The target is an SCP2 sterol-binding domain-containing protein from Myxococcota.

Target sequence: MSTPAEIFEKIAAKAAENPSEAHAVDAIFQFDITGDDGGTFVLNMKSDNGGNFLSREPNPNAVATITVDGADWSAMVAGELDPMQAFMGGKIKIDGDMTAAMKLPGLMKLAQ

Starting antibody Fv, with VH and VL each numbered sequentially: VH: EVQLVESGGGLVQPGGSLRLSCAASGFTFSSYFMNWVRQAPGKGLEWVSYISDSGGVTYYADSVKGRFTISRDNAKNSLYLQMNSLRAEDTAVYYCARLYSKYKGGISFDHWGQGTLVTVSS VL: DIQLTQSPSSLSASVGDRVTITCQASQDINKYLNWYQQKPGKAPKLLIYDATSLETGVPSRFSGSGSGTDFTFTISSLQPEDIATYYCQQSGLFPPFTFGGGTKVEIK

Predicted structure:
Amino acid sequence: MSTPAEIFEKIAAKAAENPSEAHAVDAIFQFDITGDDGGTFVLNMKSDNGGNFLSREPNPNAVATITVDGADWSAMVAGELDPMQAFMGGKIKIDGDMTAAMKLPGLMKLAQ
Amino acid sequence: EVQLVESGGGLVQPGGSLRLSCAASGFTFSSYFMNWVRQAPGKGLEWVSYISDSGGVTYYADSVKGRFTISRDNAKNSLYLQMNSLRAEDTAVYYCARLYSKYKGGISFDHWGQGTLVTVSS
Amino acid sequence: DIQLTQSPSSLSASVGDRVTITCQASQDINKYLNWYQQKPGKAPKLLIYDATSLETGVPSRFSGSGSGTDFTFTISSLQPEDIATYYCQQSGLFPPFTFGGGTKVEIK
Repeated sequence: MSTPAEIFEKIAAKAAENPSEAHAVDAIFQFDITGDDGGTFVLNMKSDNGGNFLSREPNPNAVATITVDGADWSAMVAGELDPMQAFMGGKIKIDGDMTAAMKLPGLMKLAQ
Repeated sequence: EVQLVESGGGLVQPGGSLRLSCAASGFTFSSYFMNWVRQAPGKGLEWVSYISDSGGVTYYADSVKGRFTISRDNAKNSLYLQMNSLRAEDTAVYYCARLYSKYKGGISFDHWGQGTLVTVSS
Repeated sequence: DIQLTQSPSSLSASVGDRVTITCQASQDINKYLNWYQQKPGKAPKLLIYDATSLETGVPSRFSGSGSGTDFTFTISSLQPEDIATYYCQQSGLFPPFTFGGGTKVEIK
């Protein structure tokens, strides 16, 4: 039910409430959300980031770009779609640093 | 050139504690996720835990969750496993392993140490 | 959790024989399967990653095939130095990184 923007704004709000958990991720991720209400969302969870956790501008310093449909993203954040199953089924496409994407469950925890 | 050397194994009673170390050399340790994998005598391999490059993200197998703590000191090129509340089923050779992934690939453990034996017995 | 079933648990073959080991996943794991070799008393060594890709320095007699749930590891011509236990491993980006039970290969 939540739009992708609403979900990313919740993640950013939670990061602002507890920066130490966000900074444990210590990476910049770009999300290219496909489907209705999609678009570009950039989460800056770098340990030296003091403020702005969410941007809509593409970021060349993102360690990875994650492409996923908005419905699948929402289902994963809600705990309704297992991220391992989504990845194995090709619902999550990753370009860039593949090992950095192992930090994604930590990002999803922030939205929960 | 990549070297991983485990230490700290030994004989310990059930309920005891032990701390394993893995000394890394020949690569930029702080750039790699690191793992512990164990092998009970005469048995197969079991993944135990990993830790992210910066140390901020950790995961544990269900069999050890709450009892074991993985950590690292990037200034000392060292990986650690603190093992508490040890049980007989924790008896194994413990390997540290470097995690690597090729572009658009999954993970692999491309370098392993020689292992250190932990025996949990009364 | 993903379970990996290797078959057979052990085998004996002659030098020069073609050896085939299978690994079956409890669910679709795409291409994300590795094969390791472990010689007696030694640490495991990565041979094959992403189901089919040969690690640098690994002899070409080793190969892997399959995707989804059914994977095969092949030694095209068994050599004496190939005596080892072979393990498959789920290699997706998310734990647990489950191993198969192993296949012990011996020379008869």

All structures and binding outcomes here are computed predictions, not measurements.

The first mutant is VH Phe33His, in CDR-H1, where the phenyl ring rests against target Thr99, Met102 and Lys103. This variant gives a gain in predicted affinity and becomes the parent sequence. His33 stays against Thr99 and hydrogen-bonds to its backbone, while the bond to the target's Met102 backbone passes from VH Tyr50 to VH Tyr59. Histidine likely suits this site because it keeps a flat ring while adding a polar group.

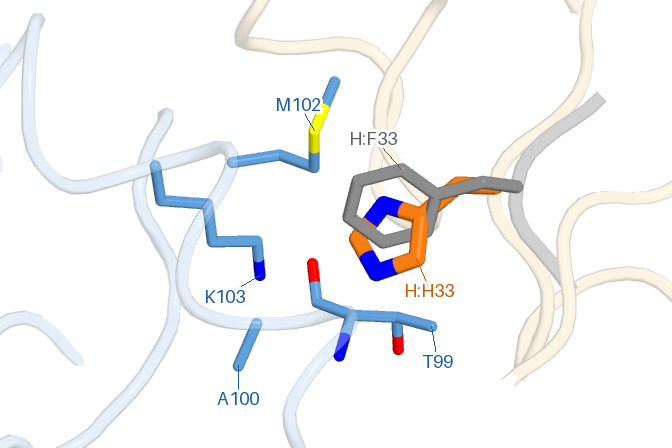
VH Phe33His beside target Thr99, Met102 and Lys103, with the old side chain gray, the new one orange and the target's residues blue. In every panel, a dashed line is a polar contact in that particular model; a bond that most other predictions lack is treated as absent in the text.

Next comes VH Val57Lys with VL Leu93Phe/Phe94Leu. Val57 only grazes target Ala24, Val25, Met102 and Lys103. In CDR-L3, Leu93 contacts target Phe87, Ile94 and Ala101, and Phe94 covers Pro83, Met84, Met102 and Pro105. The modelled interface after these mutations is plausibly far less stable. No reliable binding position emerges. A positive charge near Lys103 or the reshaped hydrophobic pair could be responsible, but the effects cannot be separated.

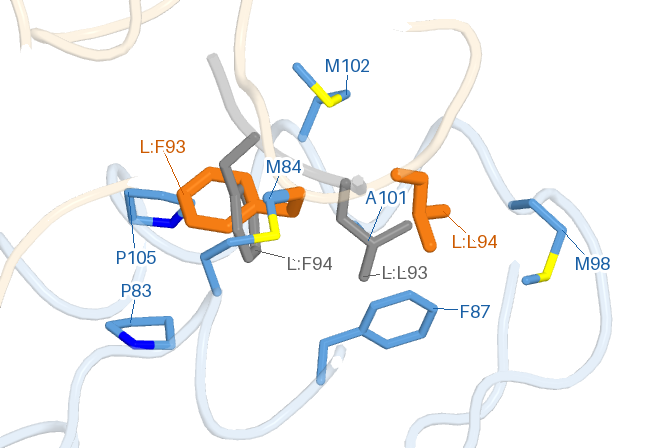
VL Leu93Phe/Phe94Leu with target Pro83, Met84, Phe87, Ala101 and Met102.

VH Asp53Phe/Ser101Arg is combined with VL Phe94Leu. Asp53 forms a salt bridge with target Lys103, Ser101 brushes Met98 and Thr99, and Phe94 covers the hydrophobic patch around Pro83 and Met84. Following these mutations, the complex is predicted to be much less stable. Its arrangement is uncertain. Phenylalanine cannot keep the salt bridge, though any of the three mutations may contribute.

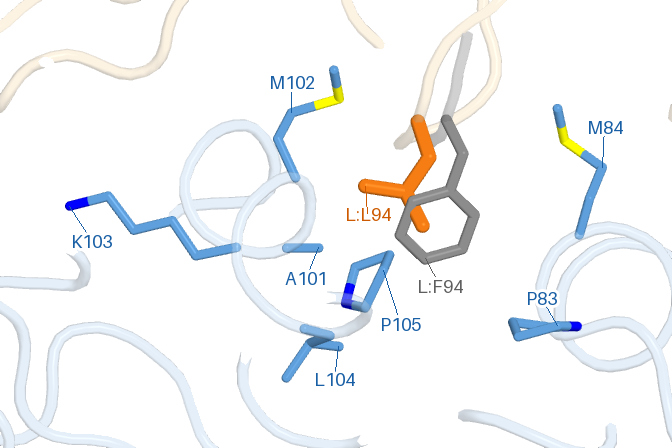
VL Phe94Leu, overlaid on the parent's pose, with target Pro83, Met84, Met102 and Pro105.

VH Ser54Asn changes a CDR-H2 residue that lies against target Asp26. The variant shows a loss in predicted affinity. Asn54 hydrogen-bonds to the backbone of target Ala24 instead, and VH Val57 gains contact with Lys103. The new bond apparently does not make up for the fit of the smaller serine beside Asp26.

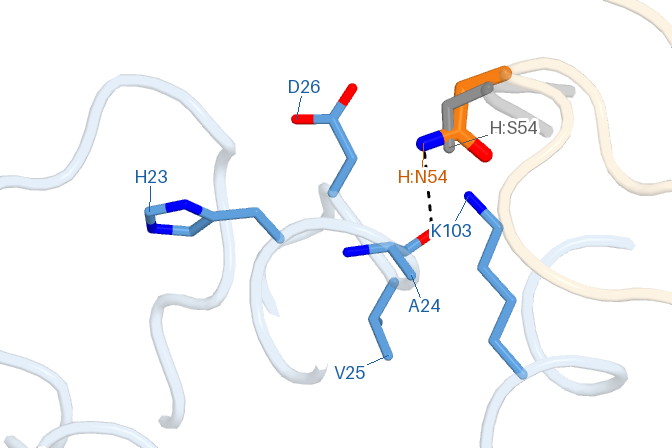
VH Ser54Asn with target Ala24, Val25 and Asp26.

In the same loop, VH Ser52Gln lengthens a residue that has only slight contact with target Lys103. The interface after this mutation is predicted to be far less stable. The antibody finds no well-defined position on the target. Glutamine may crowd the neighboring salt bridge or disturb the loop.

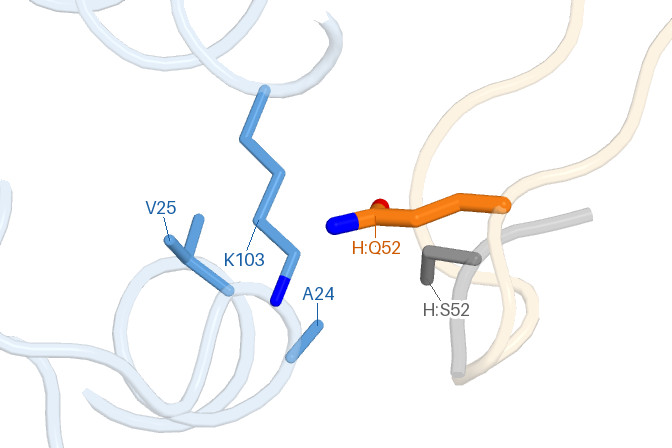
VH Ser52Gln with target Ala24, Val25 and Lys103.

VH Tyr59Leu replaces a CDR-H2 tyrosine that leans on target Met102 and hydrogen-bonds to its backbone. Following this mutation, the computed complex is much less stable. The binding geometry becomes unclear. Leucine is hydrophobic but has neither the ring nor the hydroxyl, which probably work together here.

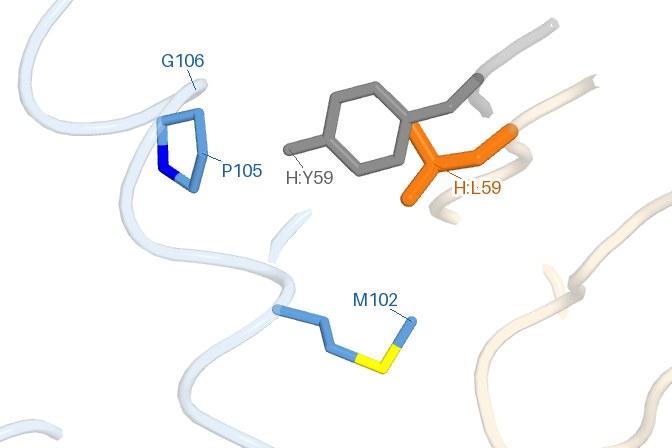
VH Tyr59Leu with target Met102, Pro105 and Gly106.

VL Leu93Pro alters the CDR-L3 residue facing target Phe87, Ile94 and Ala101. The variant gains predicted affinity and becomes the parent sequence, keeping VH His33. Pro93 contacts Phe87, Met98 and Ala101. VH Ile107 also reaches Met98 and VL Phe94 shifts from Met102 to Ala101, while VL Asn30 loses its bond to the target's Met88 backbone. Proline may help by stiffening the loop while still offering a nonpolar surface.

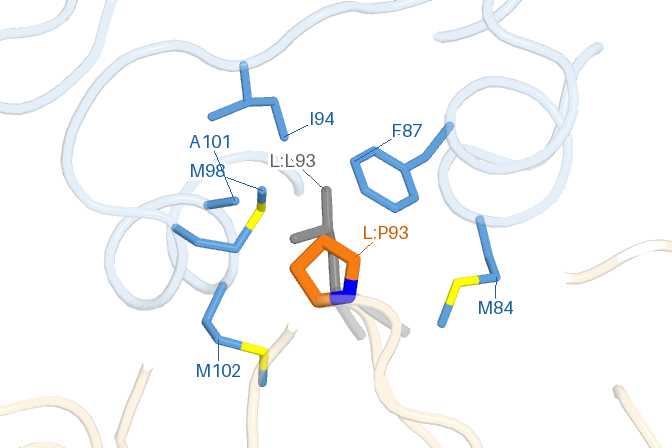
VL Leu93Pro with target Phe87, Ile94, Met98 and Ala101.

VH Tyr59Arg revisits the tyrosine bonded to the backbone of target Met102, which now touches Pro105 as well as Met102. The modelled interface after this mutation is plausibly far less stable. No dependable pose is found. Arginine can donate hydrogen bonds, but like leucine it lacks the rigid ring that seems to hold the hydroxyl in place.

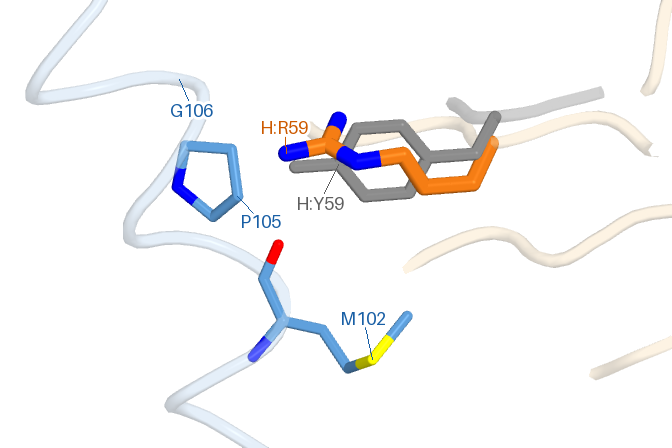
VH Tyr59Arg, overlaid on the parent's pose, with target Met102, Pro105 and Gly106.

Another mutant joins VH Tyr50Phe/Val57Asn with VL Pro93Ala. Tyr50 rests on target Met102, Val57 skims Ala24, Val25, Met102 and Lys103, and Pro93 meets Phe87, Met98 and Ala101. Following these mutations, the complex is expected to be much less stable. The antibody cannot be placed with confidence. Losing the proline ring is one possible cause, but the VH mutations may matter too.

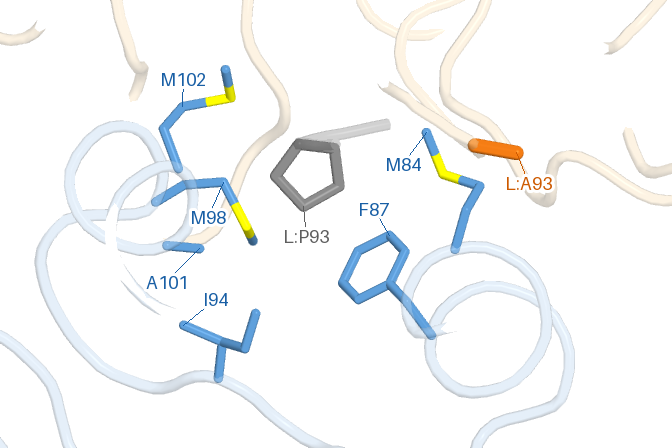
VL Pro93Ala, overlaid on the parent's pose, with target Phe87, Met98 and Ala101.

VL Asp28Trp puts a large aromatic residue in CDR-L1, where the aspartate is only marginally in touch with target Met88. The variant shows a large loss in predicted affinity. Trp28 lightly touches target Met102 instead, and VH Ser54, Tyr59 and Leu99 lose their packing against Asp26, Met102 and Thr99, respectively. These distant changes suggest that the whole antibody shifts, though the contacts do not reveal why.

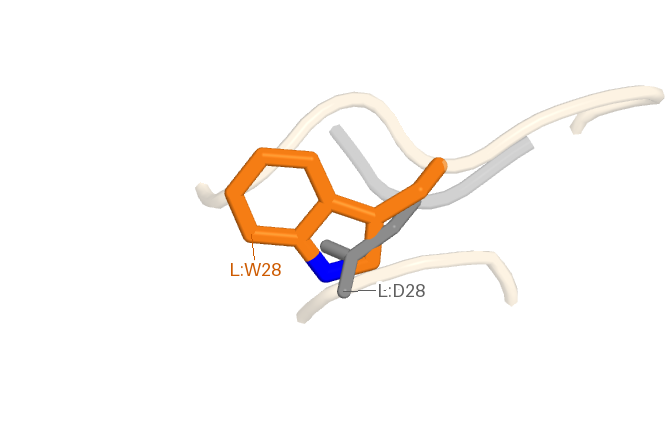
VL Asp28Trp, with the parent overlaid on the mutant's pose and no target residue near enough to draw.

VH Gly105Lys adds a long, charged side chain to CDR-H3, at a glycine that just reaches target Met98. The interface after this mutation is predicted to be far less stable. The model settles on no clear binding mode. So slight an original contact explains little, but the loop may need glycine's backbone freedom.

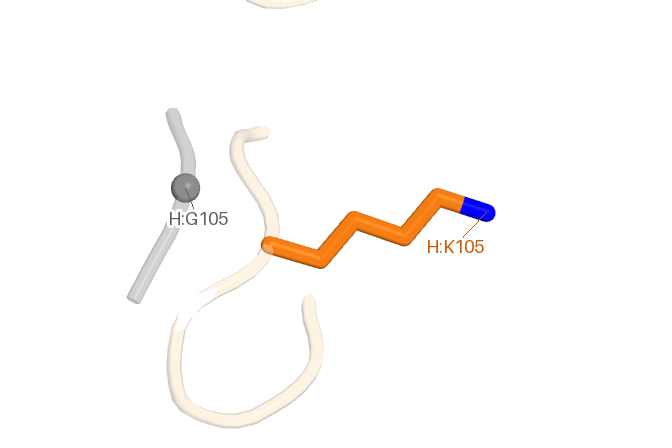
VH Gly105Lys, overlaid on the parent's pose, with no target residue near enough to draw.

VH Asp53Val changes only the salt-bridge partner of target Lys103. Following this mutation, the computed complex is much less stable. Val53 makes no lasting contact, VH Ser54 leaves target Asp26, and VH Ile107 leaves Met98 and Thr99. The charge pair likely anchors this side of the interface, consistent with the earlier mutant containing Phe53.

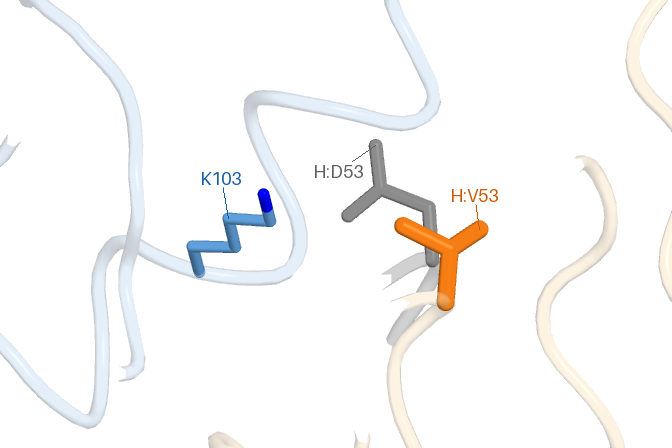
VH Asp53Val with target Lys103.

VL Pro93Ser places a small polar residue where proline meets target Phe87, Met98 and Ala101. The variant suffers a large loss in predicted affinity. Its placement on the target is unresolved. Serine gives up both the backbone restraint and the nonpolar surface, and the earlier advantage over leucine suggests that proline offers more than hydrophobicity.

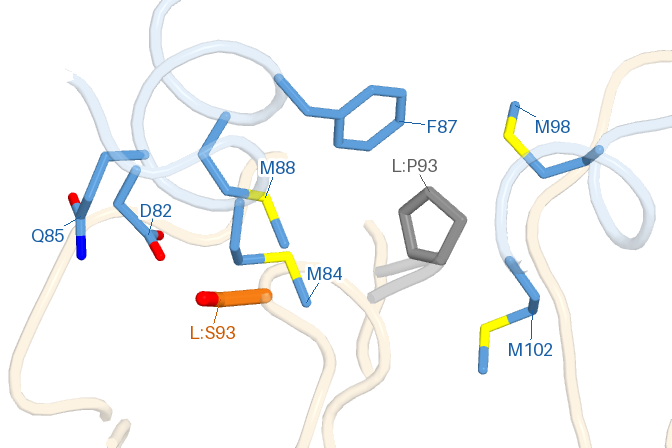
VL Pro93Ser, overlaid on the parent's pose, with target Met84, Phe87 and Met98.

VH Tyr50Val/Ser101His is paired with VL Phe97Trp. Tyr50 and Phe97 both contact target Met102, while Ser101 in CDR-H3 grazes Asp97, Met98 and Thr99. The modelled interface after these mutations is plausibly more stable, and all three enter the parent sequence. Val50 keeps the Met102 contact, His101 lies against Asp97, Met98 and Thr99, and Trp97 has no persistent contact. VH His33 gains Met102 and VL Pro93 trades Ala101 for Ile94, while VH Ile107 loses Met98 and VL Pro95 loses Met102. The fuller coverage by His101 may help, but no mutant isolates its contribution.

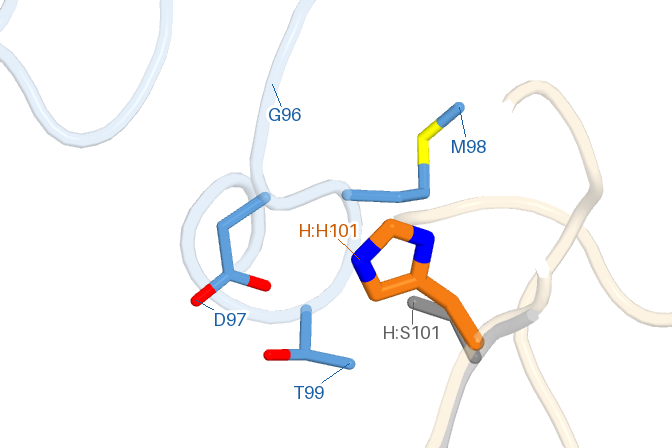
VH Ser101His with target Gly96, Asp97, Met98 and Thr99.

VL Phe94Tyr adds a hydroxyl to the ring that now covers target Pro83, Met84, Ala101 and Pro105. Following this mutation, the complex is predicted to be much less stable. Tyr94 hydrogen-bonds to the Met84 backbone and touches Pro83, Met84 and Met102, but leaves Ala101 and Pro105. VH His101 also loses target Asp97 and Thr99. Satisfying the hydroxyl probably pulls the ring out of its hydrophobic seat.

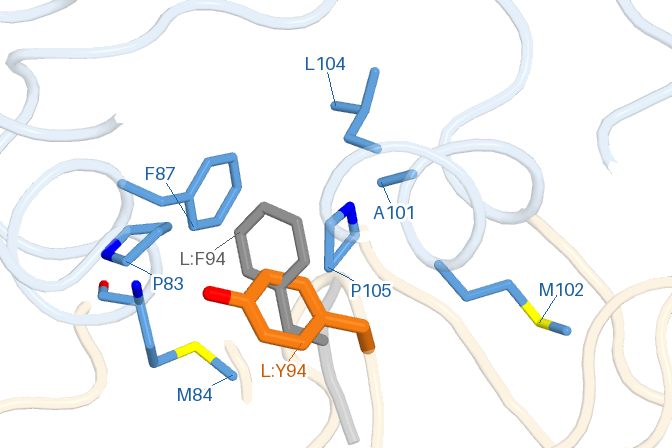
VL Phe94Tyr with target Pro83, Met84, Ala101, Met102 and Pro105.

VH Ser54Arg introduces a positive charge at the serine beside target Asp26. The variant shows a large loss in predicted affinity. Arg54 forms no salt bridge or other consistent contact, and VH His101 comes away from target Asp97 and Thr99. Together with Ser54Asn, this suggests that a small side chain matters more here than charge complementarity.

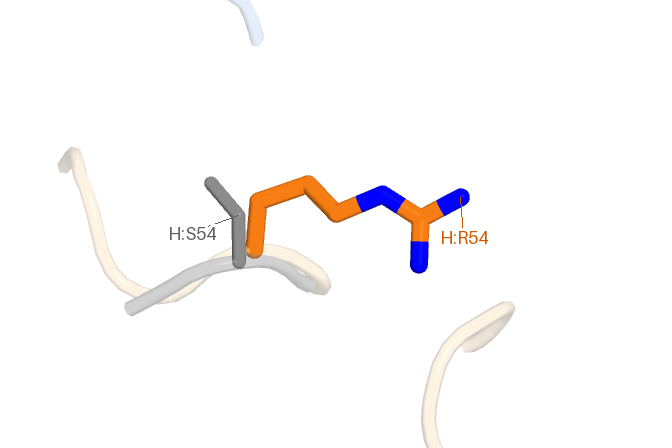
VH Ser54Arg, with the parent overlaid on the mutant's pose and no target residue near enough to draw.

VH Gly56Asn changes a CDR-H2 glycine at the edge of target Ala24. The interface after this mutation is expected to be far less stable. Asn56 sits more fully against Ala24, and VH His101 gains a hydrogen bond to the target's Gly96 backbone but loses Asp97 and Thr99. The added side chain may bend the loop or tilt the antibody.

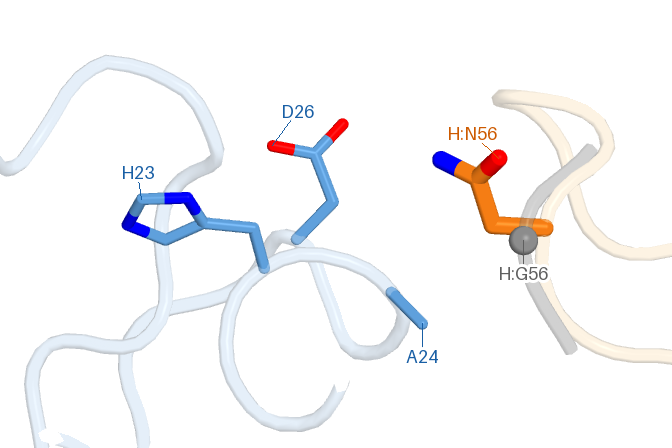
VH Gly56Asn with target His23, Ala24 and Asp26.

The best design overall carries VH Phe33His/Tyr50Val/Ser101His and VL Leu93Pro/Phe97Trp. It is predicted to bind far better than the starting antibody, with a confidently modelled interface.

Final sequence: VH: EVQLVESGGGLVQPGGSLRLSCAASGFTFSSYHMNWVRQAPGKGLEWVSVISDSGGVTYYADSVKGRFTISRDNAKNSLYLQMNSLRAEDTAVYYCARLYHKYKGGISFDHWGQGTLVTVSS VL: DIQLTQSPSSLSASVGDRVTITCQASQDINKYLNWYQQKPGKAPKLLIYDATSLETGVPSRFSGSGSGTDFTFTISSLQPEDIATYYCQQSGPFPPWTFGGGTKVEIK

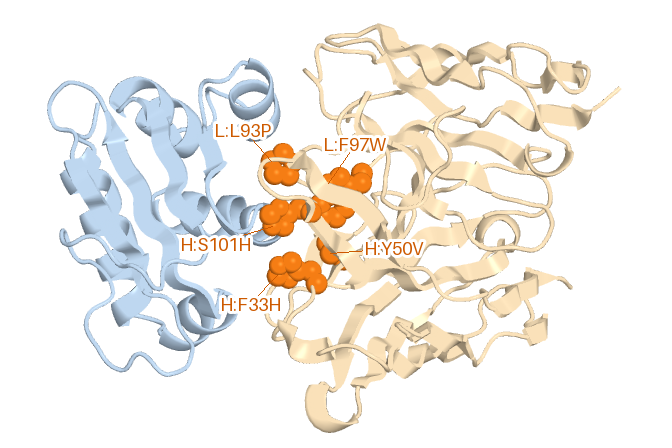
The final complex, with the target pale blue, the antibody pale orange and the side chains that differ from the start as orange spheres.

The predictions favor a binder that covers the target's helical hydrophobic surface and makes a few well-placed polar contacts. Around target Pro83, Met84, Phe87, Met98 and Pro105, they favor proline at VL 93 and phenylalanine at VL 94, with VL Ile29 and Tyr32 covering Met88. Along target Thr99 to Lys103, they favor VH His33 hydrogen-bonded to Thr99, VH Tyr59 bonded to the Met102 backbone, and acidic VH Asp53 paired with Lys103. VH Val50 on target Met102 and VH His101 over Asp97 to Thr99 are supported only as a set with VL Trp97.

The predictions disfavor larger residues at VH Ser52, Ser54, Gly56 and Gly105, tryptophan at VL 28, polar substitutions at VL 93 and 94, and loss of the Tyr59 ring or the Asp53 charge. An extra hydrogen bond is not expected to help when it displaces packing that already fits.